User: The target is an HTH arsR-type domain-containing protein from Maritalea, possibly just one domain of it: MLSREQIEDAASLAHAFSSTTRMQILLELLQGERCVEELSKLTEYNAANCSQHLQLLRRLKIVRAFRRGHSNFYCLEHTEHVRSVLCALSQQSEV

The starting minibinder is: SSEAERIEKLFKKIAKNDDDDDLLVFAIMMFAIAGAVEEGDDEAVKIIKNALENYLKEHGFTSKEAKELAEAMVEYGKENDMKDLIEMIKAIRN

Co-folded model of the target and the binder:
């Protein structure tokens, strides 16, 4: 049985998956680390739009940013529940 | 509403039969549908509905049950917001 805190956390986390744009970003990050320019090309959303979504995802602690060379890169945080949801959203239950 | 009653019955069934990790993934997807309806992202609603349906089938629900729950979630989200769903789920957990 889920605690009140777990229910609140689930609802907060669900905002990450409530947008097609954020889903596309997260599914690309599932495949590997990406900078904003790569995400913009892969999702066909402009860099400013991708950056706004990434800021939300970072606030939710689903992604983190790090510096590599001249660019900021993003990767998924290592949480089992986020990975399980993303697998379900891709309509794949493989792993 | 009848959608709310169906959601409550099915959530109670999942809570009795599944472990807490599966229940959490299910809850995230339920809330995500409500969020997608609030954002007006119809494509996200379709994607999450399909994922929820498949997830339920993988966890012992018939195709009919899984489809009915997923549809009830979408219809509930059209009439209610995520806060309403949070309060409903909190009320069920005891």
């Amino acid at each position: 049985m889920l605690s009140r805190e777990q229910i609140e956390d689930a609802a907060s986390l669900a905002h990450a998956f409530s947008s097609t744009t954020r889903m596309q970003i997260l599914l690309e990050l599932l495949q590997g680390e990406r900078c904003v320019e790569e995400l913009s090309k892969l999702t066909e959303y402009n860099a400013a739009n991708c950056s706004q979504h990434l800021q939300l995802l970072r606030r939710l602690k689903i992604v983190r940013a790090f510096r590599r060379g001249h660019s900021n890169f993003y990767c998924l945080e290592h949480t089992e529940h986020v990975r399980s949801v993303l697998c379900a959203l891709s309509q794949q239950s493989e792993v | 509403s009848s959608e709310a009653e169906r959601i409550e019955k099915l959530f109670k069934k999942i809570a009795k039969n599944d472990d807490d990790d599966d229940l959490l993934v299910f809850a995230i997807m339920m809330f995500a549908i409500a969020g997608a309806v609030e954002e007006g992202d119809d494509e996200a609603v379709k994607i999450i509905k399909n994922a929820l349906e498949n997830y339920l089938k993988e966890h012992g629900f018939t195709s009919k049950e899984a489809k009915e729950l997923a549809e009830a979630m979408v219809e509930y989200g059209k009439e209610n917001d995520m806060k309403d769903l949070i309060e409903m789920i909190k009320a069920i957990r005891n």

Where do they meet?

Advisor: Binder helices 2 and 5 cover the target's N-terminal helix, including I7, A10, A11 and A14. Helix 2 also reaches target H81 and V85, while helix 3 meets target M23 and L89. Target S18, T20 and R22 offer polar partners. All structures and binding outcomes here are computed, not measured. Each mutant is compared with the template, the best design so far.

User: What does A32T+D41K+K90R do?

Advisor: It ranks far worse, with no reliable placement on the target. In the template, A32's backbone hydrogen-bonds to target S18, D41 hydrogen-bonds to target T20, and K90 pairs with target E8. Threonine may crowd the first site, and lysine cannot accept aspartate's hydrogen bonds, but neither mutation is tested alone.

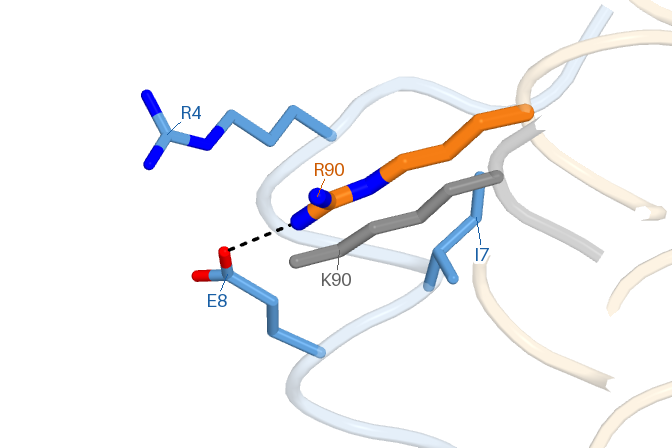
K90R near target R4, I7 and E8, with the old side chain gray, the new one orange and target residues blue. Only one of the repeated predictions is pictured each time, with dashes for its possible hydrogen bonds; the text goes by what most predictions agree on, which may be fewer bonds.

User: And V25L+I86V?

Advisor: This pair is predicted to stabilize the complex and becomes the template. Position 25 trades target H81 and S84 for V85 and A88, a greasier patch that plausibly suits leucine. V86 only grazes target I7 and A11, while binder L24 gains target A10. Either mutation could contribute.

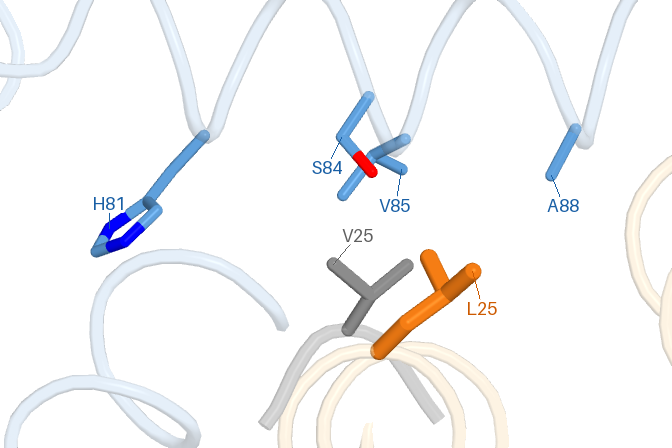
V25L beside target H81, S84, V85 and A88.

User: How does D20R+I48T+I89K fare?

Advisor: Predicted binding is much weaker. R20 hydrogen-bonds to the backbone of target M1, but T48 loses isoleucine's firm contact with target M23. K89 still meets target I7, placing a charge by a hydrophobic residue, and binder K90 stops packing against I7. Making these nonpolar contacts polar may be the cost.

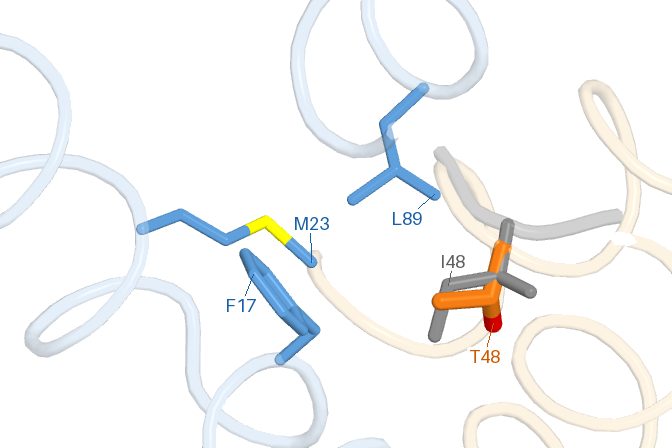
I48T with target F17, M23 and L89.

User: What about I28V+M29L+E43R?

Advisor: It ranks better, so all three mutations join the template. The smaller V28 keeps target A10, L13 and V85 and adds A14, suggesting a closer fit. L29 brushes target L89 instead of A88, and R43 lies against target T20 as glutamate does. Their separate contributions are unresolved.

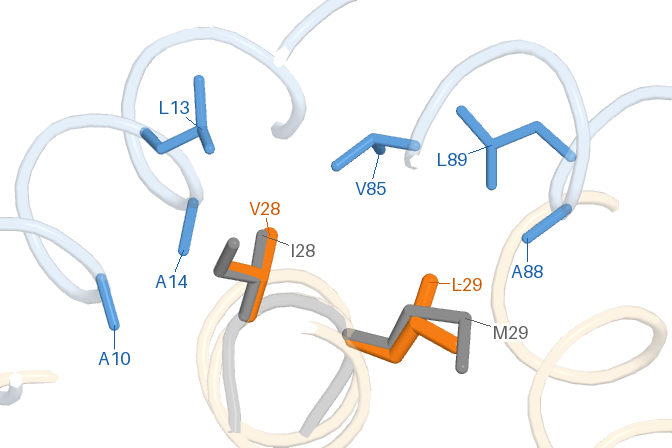
I28V and M29L among target A10, L13, A14, V85, A88 and L89.

User: What happens with A27P+I92Q?

Advisor: The pair is computed to be unfavorable. P27 sits closer to target L2 and A10, but Q92 gives up a faint contact with target M1, and binder A15 and L23 lose M1 too. Proline lacks the backbone NH that a helix needs, so it may distort helix 2.

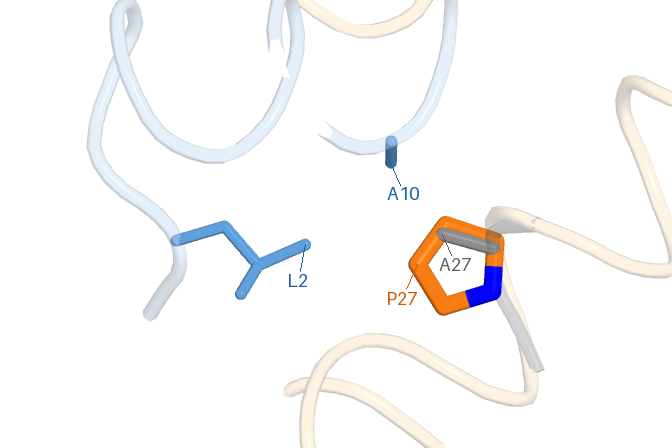
A27P next to target L2 and A10.

User: And V28I+G35Y?

Advisor: This mutant ranks worse. I28 adds target F17. Where glycine just skims target S18, Y35 touches A14, H15 and S18 and hydrogen-bonds to H15 and the A11 backbone. However, binder A32 loses its bond to target S18, and binder L24 and L25 each lose a contact. The extra bulk may push helix 2 out of position.

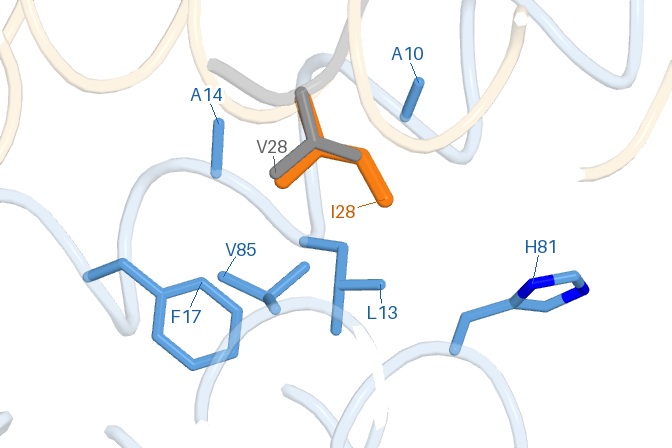
V28I amid target A10, L13, A14, F17, H81 and V85.

User: What is the effect of F11L+N50E+I89P?

Advisor: It is predicted to destabilize the complex greatly. L11 loses phenylalanine's contact with target M1. E50 loses asparagine's hydrogen bond to the target Q91 backbone, perhaps because a carboxylate cannot donate one. P89 still touches target I7 but may disrupt helix 5, where K90 loses I7.

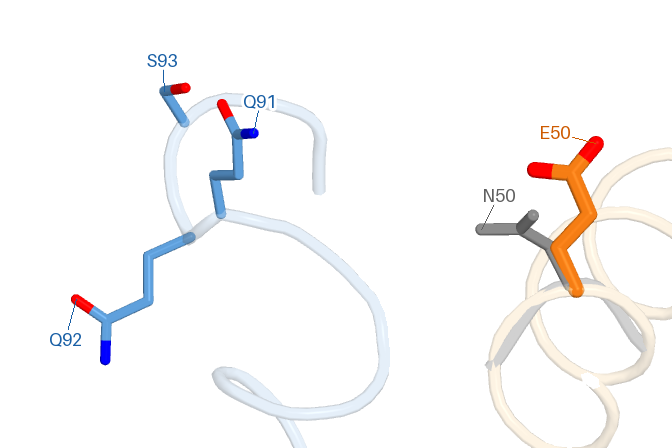
N50E near target Q91, Q92 and S93.

User: How about F31V+R43Q+R93S?

Advisor: Predicted binding is essentially unchanged. V31 exchanges target I7, A10 and A11 for A14, and Q43 loosens from target T20. S93 gives up arginine's hydrogen bond to the target L2 backbone, but removes a positive charge near target R4. That relief might offset the losses.

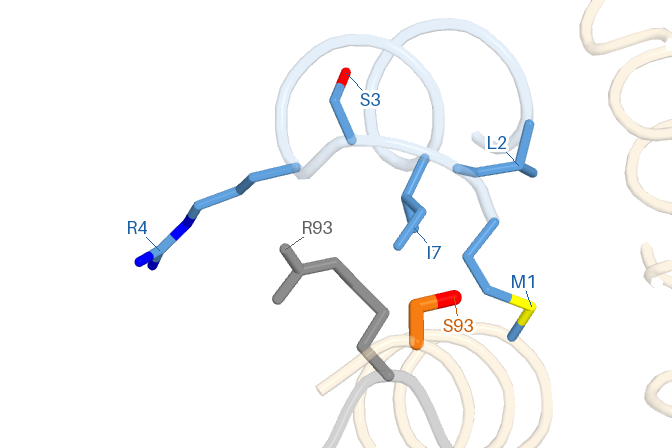
R93S alongside target M1, L2, S3, R4 and I7.

User: And A36L+R43L+A44L?

Advisor: This one is computed to be strongly unfavorable, and no dependable binding arrangement emerges. The template's A36 rests against target S18, while A44 touches target S19 and bonds to T20 through its backbone. Leucines may not fit so close to this polar stretch, though R43L, also beside target T20, could contribute.

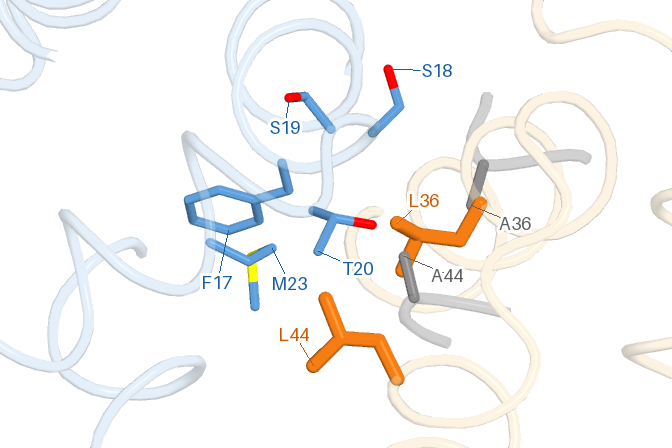
A44L and A36L with target F17, S18, S19, T20 and M23.

User: What does F11Y+L25P+F31M give?

Advisor: Weaker predicted binding. Y11 leaves target M1 and only brushes L2. P25 loses leucine's hold on target V85 and A88 and may bend helix 2. M31 keeps target A10 and A11 but swaps I7 for A14.

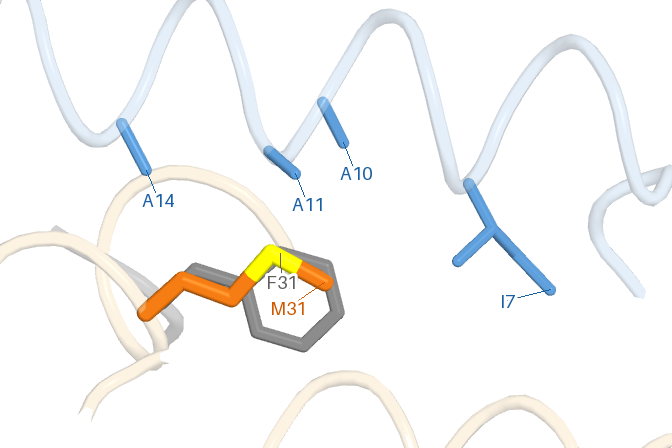
F31M facing target I7, A10, A11 and A14.

User: And I47V+N50F+I92V?

Advisor: It ranks about level, and the template stays. V47 retains target L89 but loses M23. F50 replaces the hydrogen bond to target Q91 with packing against Q92, and position 92 still only grazes target M1. These positions seem tolerant, unless the effects cancel.

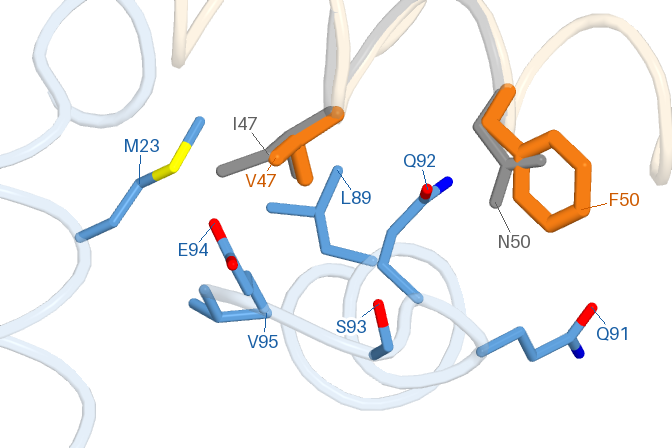
N50F and I47V near target M23, L89 and Q91 through V95.

User: How does L23S+F31V compare?

Advisor: It is predicted to destabilize the complex. S23 keeps target L2 but loses M1, and V31 again reaches only target A14. Since F31V also appears in a neutral mutant, losing the leucine may matter here, although the accompanying mutations differ.

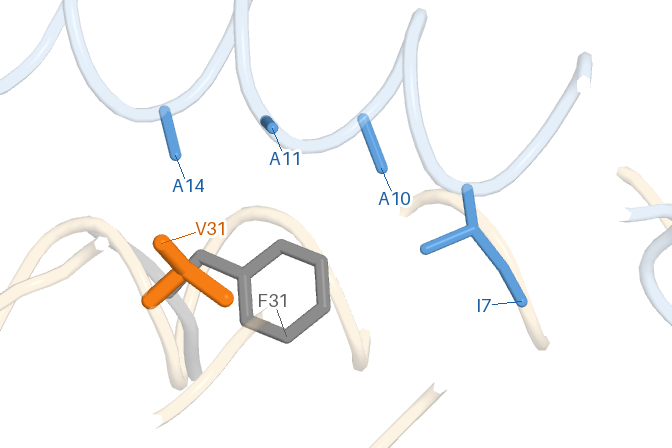
F31V opposite target I7, A10, A11 and A14.

User: What about A32K+I92L?

Advisor: Predicted binding is far weaker, with no trustworthy docked structure. A32 normally nestles against target A14 with its backbone bonded to S18, whereas I92 hardly reaches target M1. Lysine probably lacks room, which would also fit the A32T mutant, but neither is isolated.

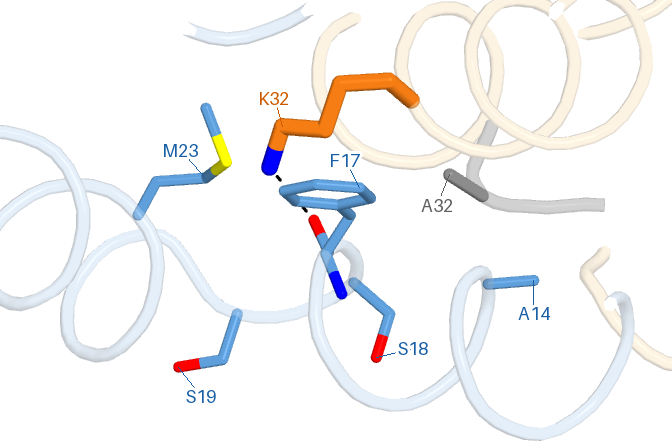
A32K by target A14, F17, S18, S19 and M23.

User: And F31W+N50Q+N94W?

Advisor: The mutant ranks much worse. W31 touches the same target residues as phenylalanine, Q50 trades the target Q91 bond for contact with Q92, and W94 reaches target M1. Binder A15, L24 and M82 each lose a contact, as in the milder L23S+F31V mutant, so the contacts do not explain the size of the drop.

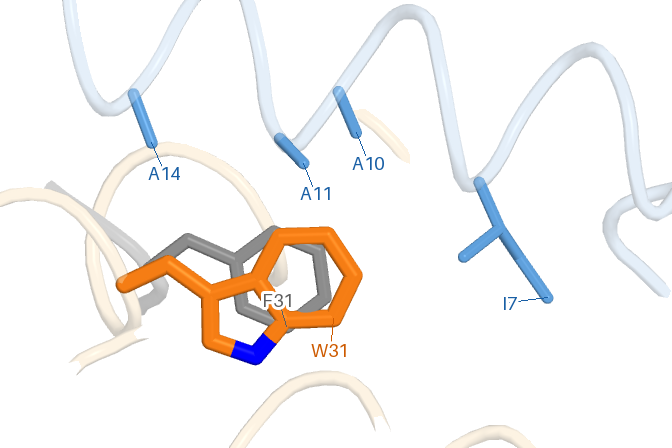
F31W against target I7, A10, A11 and A14.

User: What comes of L29T+A36L?

Advisor: It is computed to be highly unfavorable. The binder docks differently: T29 meets target L13 and V85 and hydrogen-bonds to H81, while position 36 moves from target S18 to A14. Both A36L mutants fare very poorly, suggesting that leucine there obstructs the original arrangement.

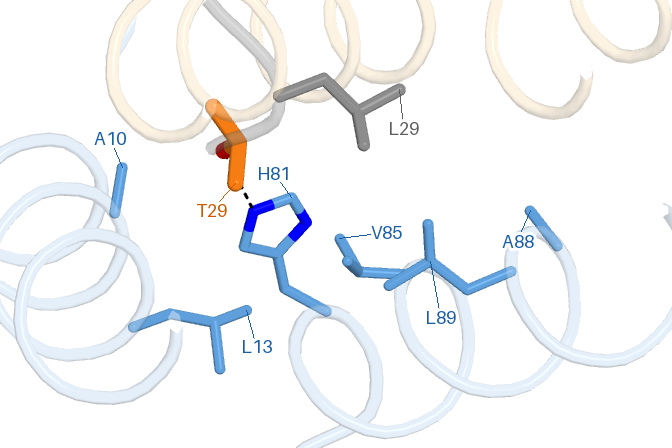
L29T with target A10, L13, H81, V85, A88 and L89.

User: And L23R+L25I+E58G?

Advisor: Predicted binding is weaker. R23, like serine, keeps target L2 but loses M1. I25 shifts from target A88 to S84, resembling the starting valine. G58 drops a faint contact with target Q91 and may loosen helix 3.

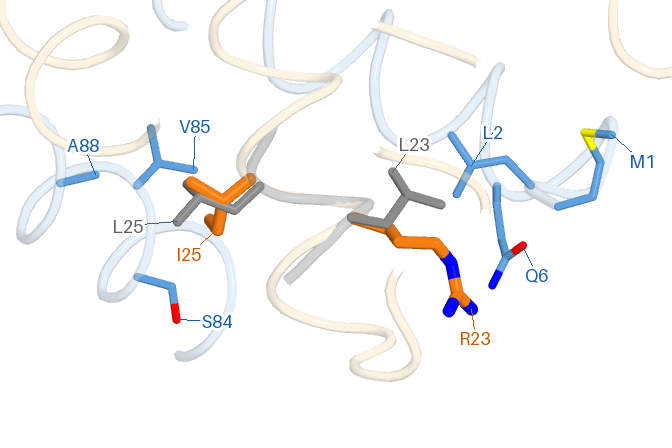
L25I and L23R with target M1, L2, Q6, S84, V85 and A88.

User: Which design is best overall?

Advisor: The one carrying V25L+I28V+M29L+E43R+I86V. It ranks far better than the start, and its interface is predicted with confidence: SSEAERIEKLFKKIAKNDDDDDLLLFAVLMFAIAGAVEEGDDRAVKIIKNALENYLKEHGFTSKEAKELAEAMVEYGKENDMKDLVEMIKAIRN

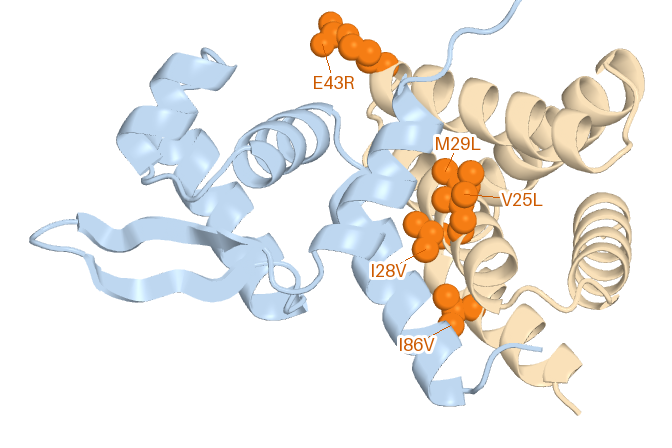
The final complex, with the target pale blue, the binder pale orange and side chains that differ from the start as orange spheres.

User: What does this target want from a binder?

Advisor: The predictions favor a close-fitting hydrophobic helix 2, although every mutant combines mutations, so single-position preferences are inferences. Binder L23 and L24 cover target L2, L25 meets target V85 and A88, and compact V28 fits among target A10, L13, A14 and V85. Binder F31 and I89 cover target I7, and I48 supplies nonpolar contact with target M23.

Near target S18 to T20, the predictions favor alanines at binder 32, 36 and 44, with D41 hydrogen-bonding to target T20. Binder E39 and K90 complement target R22 and E8. Positions 47, 50 and 93 appear more forgiving.

They disfavor bulk around binder 32, 35, 36 and 44, prolines within the contacting helices, and polar replacements at 23, 48 and 89. New contacts appear to help little when they displace the existing fit.